# Which side chains suit this helix-turn-helix protein? An antibody worked through one variant at a time

The target is a helix-turn-helix protein from Bacteroidota, and the sequence used may be only one domain of it. Helix-turn-helix folds are best known for binding DNA. The binder is an antibody Fv, with its heavy chain written HC and its light chain LC. Residues are numbered sequentially along each chain, not by an antibody scheme.

Target sequence: MKEISSEEKRLLINLANRIKSLRIEKGYSNYEHFANDSGISRTQYGRYEQGDNLKFLTLCKVLDGLGITLKEFFSEGFDH

The antibody covered a mostly polar surface. At one edge, HC sat over the target's N-terminal residues M1 and E3 and the nearby helix residues K9 and I13. In the middle, it met Y31, Q44, G46, R47 and Q50, then ran on to Y48, L54, K55 and T58. LC covered G39 to Q44 and reached K61. Positive charges stood out in the starting interface: HC E99 paired with target R47, HC D104 with K55, and LC D32 with K61. Hydrophobic contacts were fewer, with HC I55 against I13 as one example.

Starting design: VH: EVQLVESGGGLVQPDGSLRLSCAVSGYSISSGHPLNWIRQAPGKGLEWVASVGAIGGAYYNPSVKGRITISRDDSKNTFYLQMNSLRAEDTAVYYCAREYGDDDAIYFDVWGQGTLVTVSS VL: DIQLTQSPSSLSASVGDRVTITCRASQSVLVDGNNWLNWYQQKPGKAPKLLIYAASSLQSGVPSRFSGSGSGTDFTLTISSLQPEDFATYYCQQEYARPLTFGQGTKVEIK

Co-folded model of the target and the binder:
């Protein structure tokens, strides 16, 4: 049970917003449908879109579901 | 030591409103654990009511659709449950519970003592 | 919604007995090798307390006489040697999908 810093929280918020916007852009209005199609627990995926931390390989699973590369995913909103 | 303390319960008439509070000590809620409300009618089992996430998004049990709003105030380190249009079936002890979660597990790791809401007939 | 059905609804046992409680989910809570199923203990007048998470992982500070097993839809909580302080109601709870749900509870009484 580790509390996260303000900077870490900012990064997780950016991550959550990026994941959510890409899911919507791909045409999934319902996050549970996306989670199910991606092989991720519906409850757990909902937590990622709400700013919870995740393992790198779990992020890769999300990106596989979105159909984008790591390079494309991190091209916006993280280096600013 | 992390503690959650519910307050705001009491006797309320049908179709009335009540706001429950969950005051948090031992950590800053701005740092991130989701908070859940779980209720238990007298002599009955546990029912999940609502949750609010780290960035303020909320999920609700369909059984309370449109009548209950969960919220948070980071400056007061407190979560709230606003309950409207109350019915007899809403009579219960209401617990707030902190959610621990990672990629492999989600569970409620810290619970408050509960606050009783009684909706008179 | 995922219904969780516990069996039995209540039981009586003596100190030292092995106690087994089952939980059946209406659909699988297994994803990618993880079972999203927890067990809680609740004593009268108190809030629930976590015992087991992820079907089989023992929470810190919980006595080793408690164990969890099962996968998919069928889960078991076992108390290997019942103690007087284990008088309580036990709930399974799923974290696979919202709404989050609990089993109806199993009351364990000491003879």
């Amino acid at each position: 049970m580790k509390e996260i810093s303000s900077e870490e929280k900012r990064l997780l918020i950016n991550l959550a917003n990026r994941i959510k916007s890409l899911r919507i852009e791909k045409g999934y209005s319902n996050y549970e449908h996306f989670a199910n199609d991606s092989g991720i627990s519906r409850t757990q995926y909902g937590r990622y879109e709400q700013g919870d931390n995740l393992k790198f390989l779990t992020l890769c699973k999300v990106l596989d579901g979105l159909g984008i590369t790591l390079k494309e995913f991190f091209s916006e909103g993280f280096d600013h | 030591e992390v503690q959650l303390v519910e307050s705001g319960g009491g006797l309320v008439q049908p179709d009335g409103s009540l706001r429950l509070s969950c005051a948090v000590s031992g950590y800053s809620i701005s740092s991130g654990h989701p908070l859940n409300w779980i209720r238990q009618a007298p002599g009955k089992g546990l029912e999940w009511v609502a949750s609010v996430g780290a960035i303020g998004g909320a999920y609700y049990n369909p059984s309370v659709k449109g009548r209950i709003t969960i919220s948070r105030d980071d400056s007061k380190n407190t979560f709230y449950l606003q309950m409207n249009s109350l019915r007899a079936e809403d009579t219960a002890v209401y617990y707030c519970a902190r959610e621990y979660g990672d990629d492999d597990a989600i569970y409620f790791d810290v619970w408050g003592q509960g606050t009783l809401v009684t909706v008179s007939s | 919604d995922i219904q969780l059905t516990q069996s039995p609804s209540s039981l009586s046992a003596s100190v030292g007995d092995r106690v087994t409680i089952t939980c059946r989910a209406s659909q699988s809570v297994l994803v990618d090798g993880n079972n999203w199923l927890n067990w809680y203990q609740q004593k009268p007048g108190k809030a629930p307390k976590l015992l087991i998470y992820a079907a089989s992982s023992l929470q810190s500070g919980v006595p080793s006489r408690f164990s969890g097993s099962g996968s998919g839809t069928d889960f078991t909580l076992t108390i290997s040697s019942l103690q007087p302080e284990d008088f309580a109601t036990y709930y399974c709870q799923q974290e696979y999908a919202r709404p989050l749900t609990f089993g109806q509870g199993t009351k364990v009484e000491i003879k």

All structures and binding effects here come from computation, not measurement, and only experiments could confirm them. Each variant was compared with the best design so far, and its mutations were kept only if it was predicted to do better.

## 1. HC S30→L

S30 sat in CDR-H1, where its backbone hydrogen-bonded to target K9. The mutation swapped a small polar side chain for a larger, greasy one.

The predicted effect was close to neutral, so S30 stayed. L30 made only loose contact with target I4 and K9, and the backbone bond to K9 was gone, while HC A54 gained a backbone bond to Q50. Leucine probably found too little hydrophobic surface here to add much.

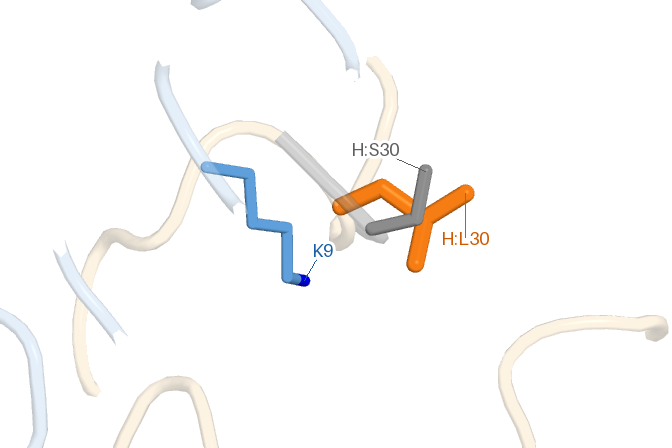
HC S30→L beside target K9, with the old side chain in gray, the new one in orange and the target's residues in blue. Only one of the repeated predictions is pictured each time, with dashes for its possible hydrogen bonds; the text goes by what most predictions agree on, which may be fewer bonds.

## 2. LC L100→M

L100, in CDR-L3, lay at the margin of the interface, with only slight contact to target T43. Methionine is also hydrophobic, but more flexible.

Predicted affinity hardly moved, and L100 was retained. M100 had the same slight contact with T43. Exchanging one hydrophobic side chain for another of similar size probably mattered little at a spot that touched so little of the target.

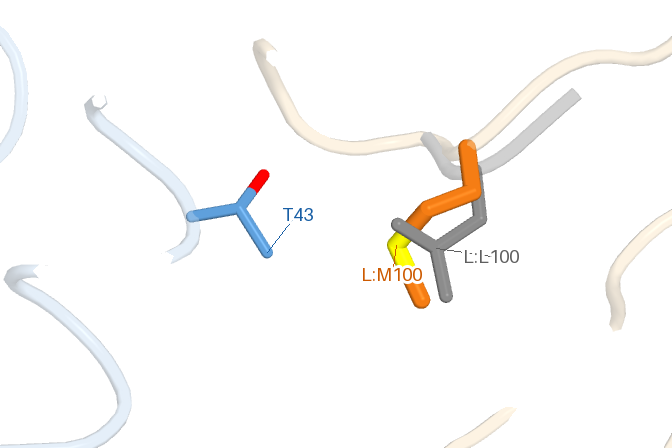
LC L100→M beside target T43.

## 3. HC G101→R

G101 was in CDR-H3, and its backbone hydrogen-bonded to target R47. The mutation put a long, positively charged side chain where there had been none.

The modelled interaction got weaker, and the mutation was dropped. The model did not settle on a reliable position for R101, so its contacts can't be read with any confidence. One plausible reason is charge: a second arginine beside R47 would tend to be repelled.

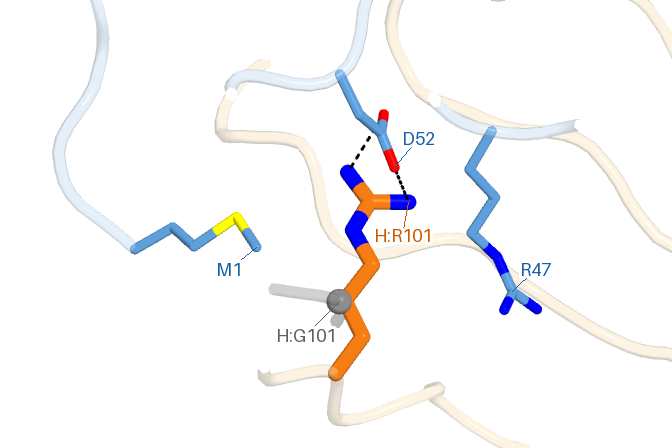
HC G101→R with target M1, R47 and D52.

## 4. HC S31→R

S31, also in CDR-H1, rested against target E3. Arginine there would bring a positive charge towards an acidic residue.

This variant scored about level with the best design so far, and S31 was kept. R31 came only loosely near E3 and I4, with no salt bridge to E3. Elsewhere, LC E95 gained a salt bridge with R47, while HC P34 lost its contact with the same residue. The opposite charges probably stayed too loosely engaged to help.

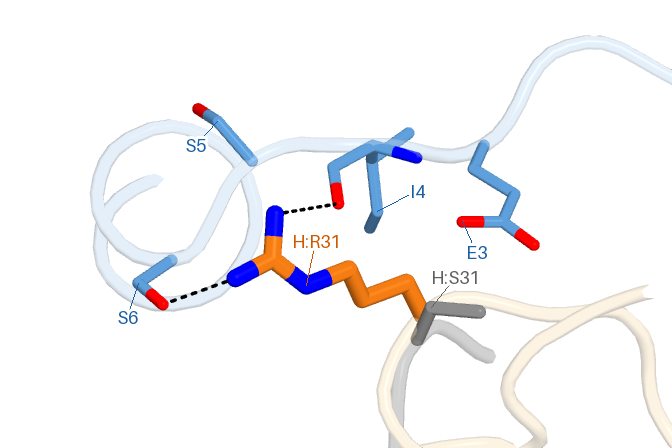
HC S31→R with target E3, I4, S5 and S6.

## 5. LC Y96→W / L100→F

Y96 was a central CDR-L3 residue. Its ring lay on target S41, and its backbone bonded to S41, R42 and T43. L100 was the marginal neighbour from the second variant. Both mutations enlarged the hydrophobic surface.

There was no clear change in predicted affinity, and neither mutation was carried forward. W96 kept S41 and added contact with R42, F100 now rested on T43, and LC R98 lost its own contact with T43. Extra aromatic bulk probably counted for little against such polar residues, though a pair can't show what either mutation did alone.

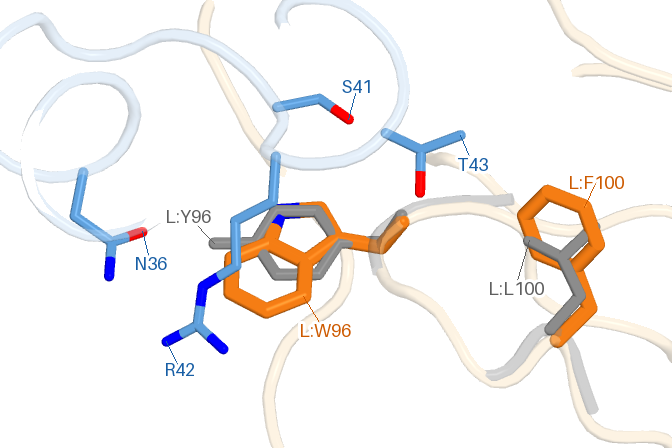
LC Y96→W and L100→F with target N36, S41, R42 and T43.

## 6. LC W36→H

W36, in CDR-L1, laid its large ring over target S41 and Q44. Histidine is also aromatic, but smaller and more polar.

The predicted effect was strongly positive, so H36 became part of the best design so far. Yet the new side chain touched only S41, having given up Q44. HC S30 and S31 gained contacts with E3 and M1, whereas HC I55 lost I13 and Q50. These contacts don't explain so large a gain. A smaller, more polar ring may simply suit this polar patch better.

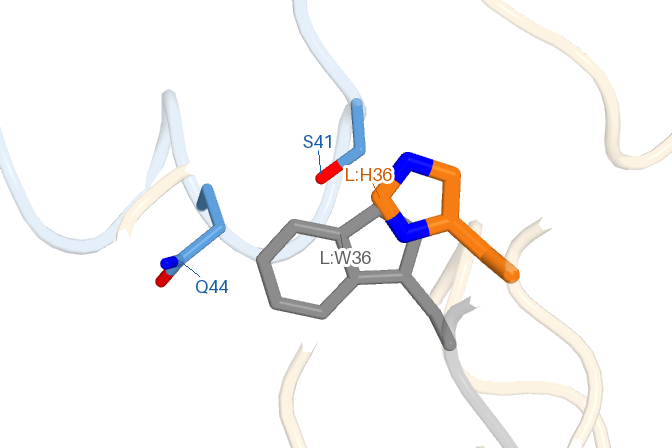
LC W36→H with target S41 and Q44.

## 7. HC G53→D / LC R98→P

G53, in CDR-H2, was only loosely near target R47 and D52. R98, in CDR-L3, rested on T43 and hydrogen-bonded to its backbone, although its positive charge also lay close to R47. The variant added an acid on HC and removed a base on LC.

It scored below the best design so far, and both mutations were left out. D53 came only loosely near Q50. P98 touched R42 and T43, but the side-chain hydrogen bond to T43 was lost, as proline has no polar side chain to make one. That loss may have contributed, but the variant can't separate the two mutations.

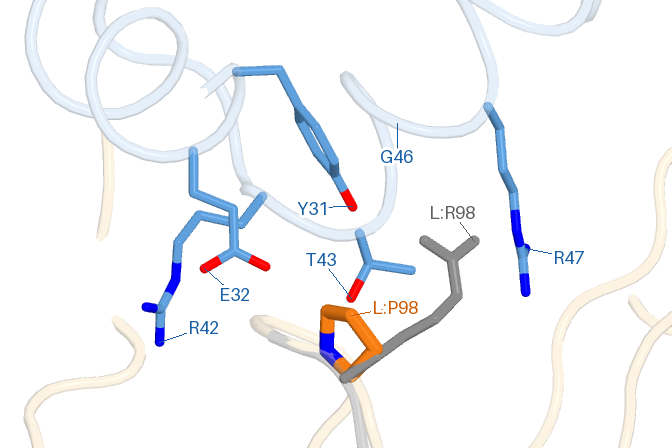
LC R98→P with target Y31, E32, R42, T43, G46 and R47.

## 8. LC Y96→E

In the best design so far, Y96 hydrogen-bonded to target N36 and lay against S41 and R42, while its backbone held R42 and T43. Glutamate traded the aromatic ring for a negative charge.

Predicted affinity increased, and E96 was carried forward alongside H36. The backbone bonds to R42 and T43 remained. The new side chain formed a salt bridge with R42 and a hydrogen bond to its backbone, and LC Q27 also gained a hydrogen bond to R42. Opposite charge is the likely reason: an acid could pair with R42 in a way tyrosine could not.

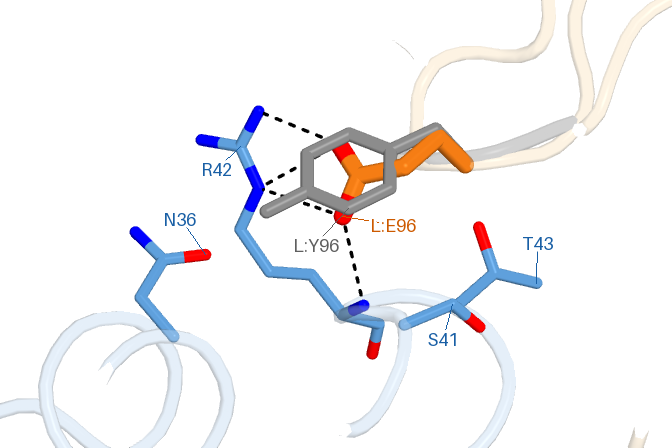
LC Y96→E with target N36, S41, R42 and T43.

## 9. LC E96→P

The same position was then changed to proline, which removed the charge that had paired with target R42.

The modelled interaction became weaker, so E96 stayed. P96 still had backbone bonds to S41, R42 and T43, but the salt bridge was gone, along with Q27's bond to R42. LC V31 also lost contact with G39 and S41. With much of the backbone contact intact, the missing negative charge is the likeliest cause.

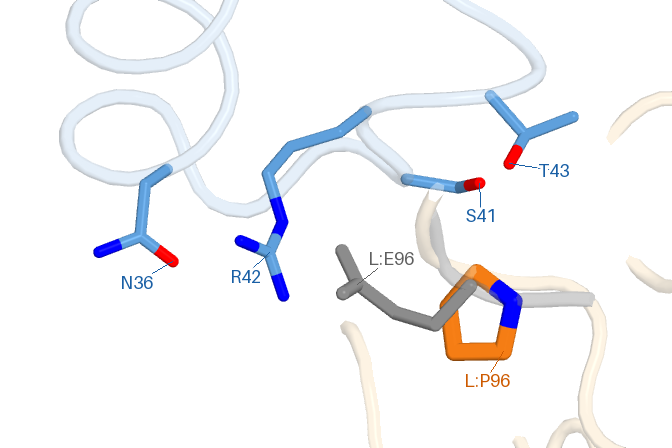
LC E96→P with target N36, S41, R42 and T43.

## 10. HC P34→R / I55→L

P34, in CDR-H1, lay against target R47. I55, in CDR-H2, now touched L12 and G51. One mutation introduced a long, charged side chain, and the other only reshaped a hydrophobic one.

This variant was predicted to bind better, and both mutations joined H36 and E96. R34 formed a salt bridge with D52, hydrogen-bonded to Q50 and still touched R47. L55 reached K9, I13 and G51. The new charge pair with D52 is a reasonable explanation, but the two mutations came together, so this result alone can't divide the credit.

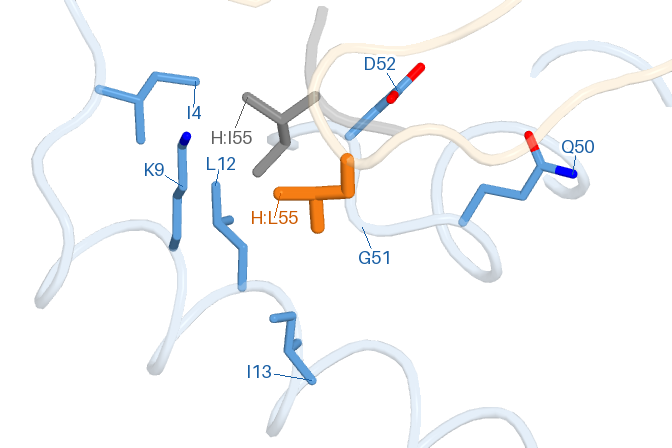
HC I55→L with target I4, K9, L12, I13, Q50, G51 and D52.

## 11. HC D103→S

D103, in CDR-H3, was among the busiest residues in the interface. It formed a salt bridge with target R47, hydrogen-bonded to T58 and the backbone of K55, and touched Y48 and L54. Serine is smaller and uncharged.

The predicted effect was negative, and D103 was retained. S103 came only loosely near Q44, Y48, K55 and T58, and neighbouring HC D102 lost its salt bridge with K55. Serine could not replace the negative charge facing this basic area, which probably explains the loss.

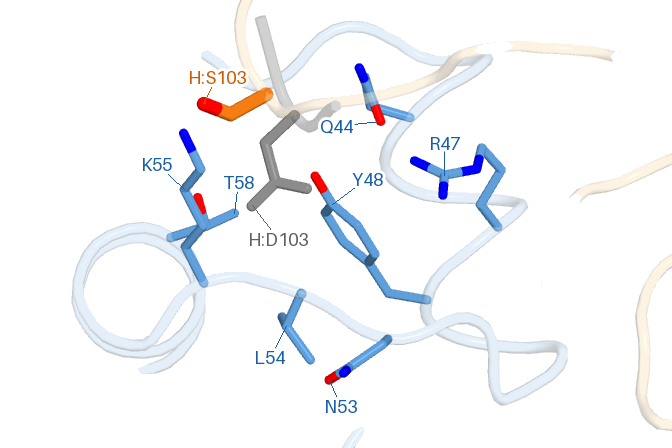
HC D103→S with target Q44, R47, Y48, N53, L54, K55 and T58.

## 12. HC G32→D

G32, in CDR-H1, had only slight contact with target I4. Aspartate added a side chain and a negative charge.

The variant came out roughly even with the best design so far, so G32 stayed. D32 rested against I4, and HC S28 gained contact with E3. A charged group has little to gain from a hydrophobic isoleucine, which fits the flat result.

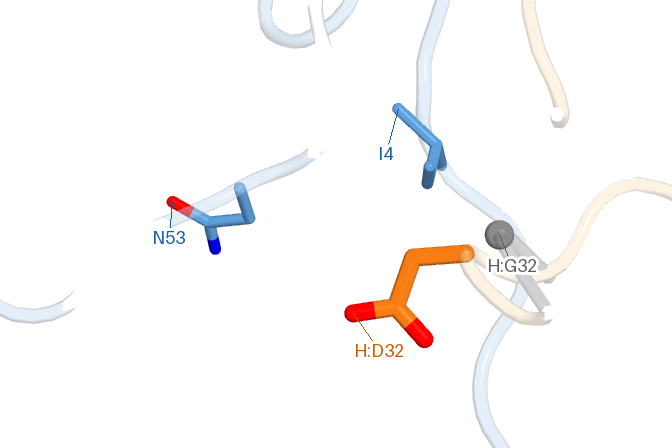
HC G32→D with target I4 and N53.

## 13. HC R34→Y

This variant returned to R34, with its salt bridge to target D52 and hydrogen bond to Q50. Tyrosine kept some size and a polar group, but no positive charge.

Predicted affinity decreased sharply, and R34 was kept. Y34 still touched R47 and D52 and hydrogen-bonded to D52, but the salt bridge and the bond to Q50 were gone. A hydrogen bond alone was probably a poor substitute for the charge pair.

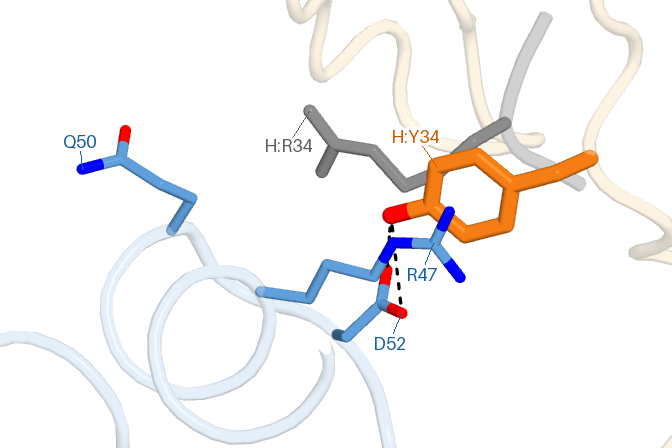
HC R34→Y with target R47, Q50 and D52.

## 14. HC I106→S / LC A97→Y

I106, in CDR-H3, made slight contact with target T43 and Q44. A97, in CDR-L3, lay against R42, and its backbone bonded to T43. The variant made one side chain smaller and more polar, and the other much larger.

It scored below the best design so far, and neither mutation was adopted. Y97 hydrogen-bonded to R42 but lost the backbone bond to T43, while S106 only grazed Q44. HC D103 and D104 also lost their salt bridges with R47 and K55. Fewer charge pairs may account for the drop, but nothing here shows which mutation was responsible.

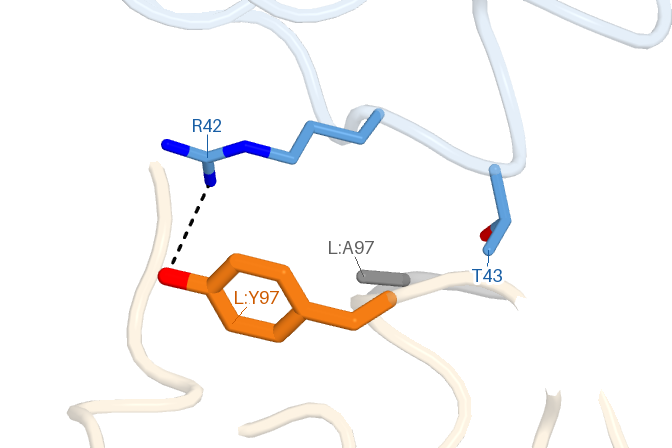
LC A97→Y with target R42 and T43.

## 15. HC A58→G

A58, in CDR-H2, used its backbone to hydrogen-bond to target Q50. Glycine removed only a methyl group.

The modelled interaction was essentially unchanged, and A58 stayed. G58 kept the same backbone bond, so the small side chain was probably not contributing much.

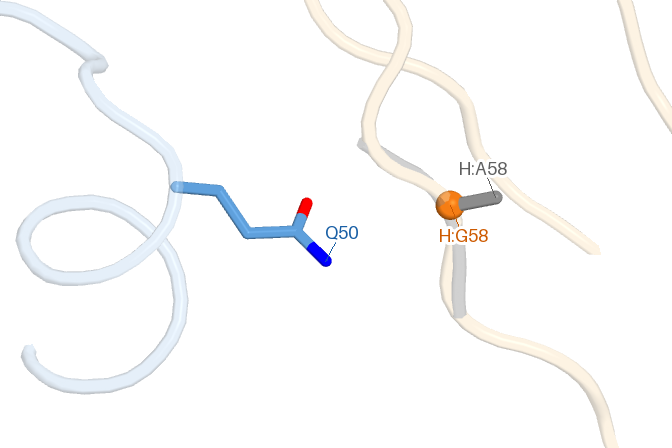
HC A58→G beside target Q50.

## 16. HC R34→N

R34 was changed once more, this time to asparagine, which is polar but shorter and uncharged.

The modelled interaction became much weaker, and R34 remained. N34 kept a hydrogen bond to target D52 but lost the salt bridge, the bond to Q50 and the contact with R47. As with tyrosine, the missing positive charge is the likely reason.

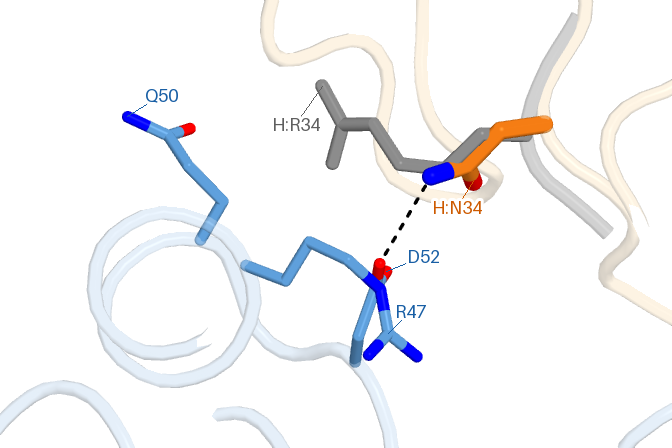
HC R34→N with target R47, Q50 and D52.

The overall best was therefore the variant from section 10, carrying LC W36→H, LC Y96→E, HC P34→R and HC I55→L. Its predicted affinity was far above that of the starting design.

Final design: VH: EVQLVESGGGLVQPDGSLRLSCAVSGYSISSGHRLNWIRQAPGKGLEWVASVGALGGAYYNPSVKGRITISRDDSKNTFYLQMNSLRAEDTAVYYCAREYGDDDAIYFDVWGQGTLVTVSS VL: DIQLTQSPSSLSASVGDRVTITCRASQSVLVDGNNHLNWYQQKPGKAPKLLIYAASSLQSGVPSRFSGSGSGTDFTLTISSLQPEDFATYYCQQEEARPLTFGQGTKVEIK

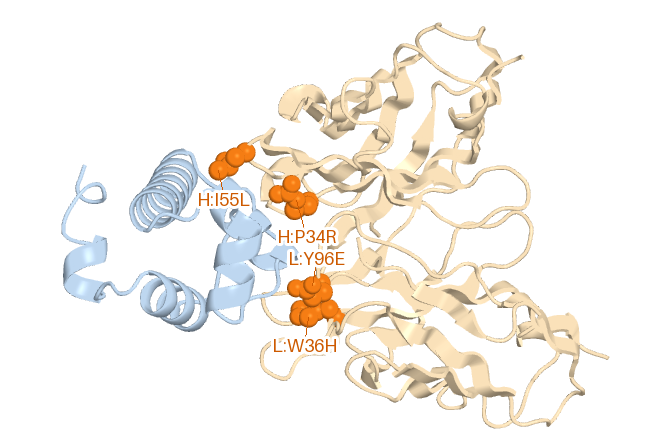
The whole final complex, with the target in pale blue, the binder in pale orange and the side chains that differ from the start as orange spheres.

## What this target wants from a binder

The predictions favor matching charges across a polar surface. HC 34 needs a long, positive side chain that can pair with target D52 while reaching Q50; tyrosine and asparagine were both predicted to be much weaker. Proline was replaced only together with I55→L, so the separate value of leucine at HC 55 is unknown.

LC 96 favors an acid facing R42. Glutamate was predicted to do better than tyrosine before it and proline after it, and tryptophan, tried earlier with a second mutation, brought no clear gain. HC 103 likewise favors aspartate, which engages R47, K55 and T58; serine lost most of that. HC E99 and D104 and LC D32 also paired with basic residues, but were never varied.

At LC 36, histidine was strongly preferred over tryptophan, for reasons the contacts leave unclear. HC 101 is best left as glycine near R47, at least in preference to arginine. The backbone bonds from CDR-L3 to R42 and T43 are worth preserving, though they did not rescue proline at LC 96.

HC 30, 31, 32 and 58 and LC 100 tolerated the single changes tried, with little predicted benefit. The losses from HC G53→D with LC R98→P, and from HC I106→S with LC A97→Y, remain unassigned within each pair. Above all, the predictions advise against giving up an acid that faces R42, R47 or K55, or the base that faces D52.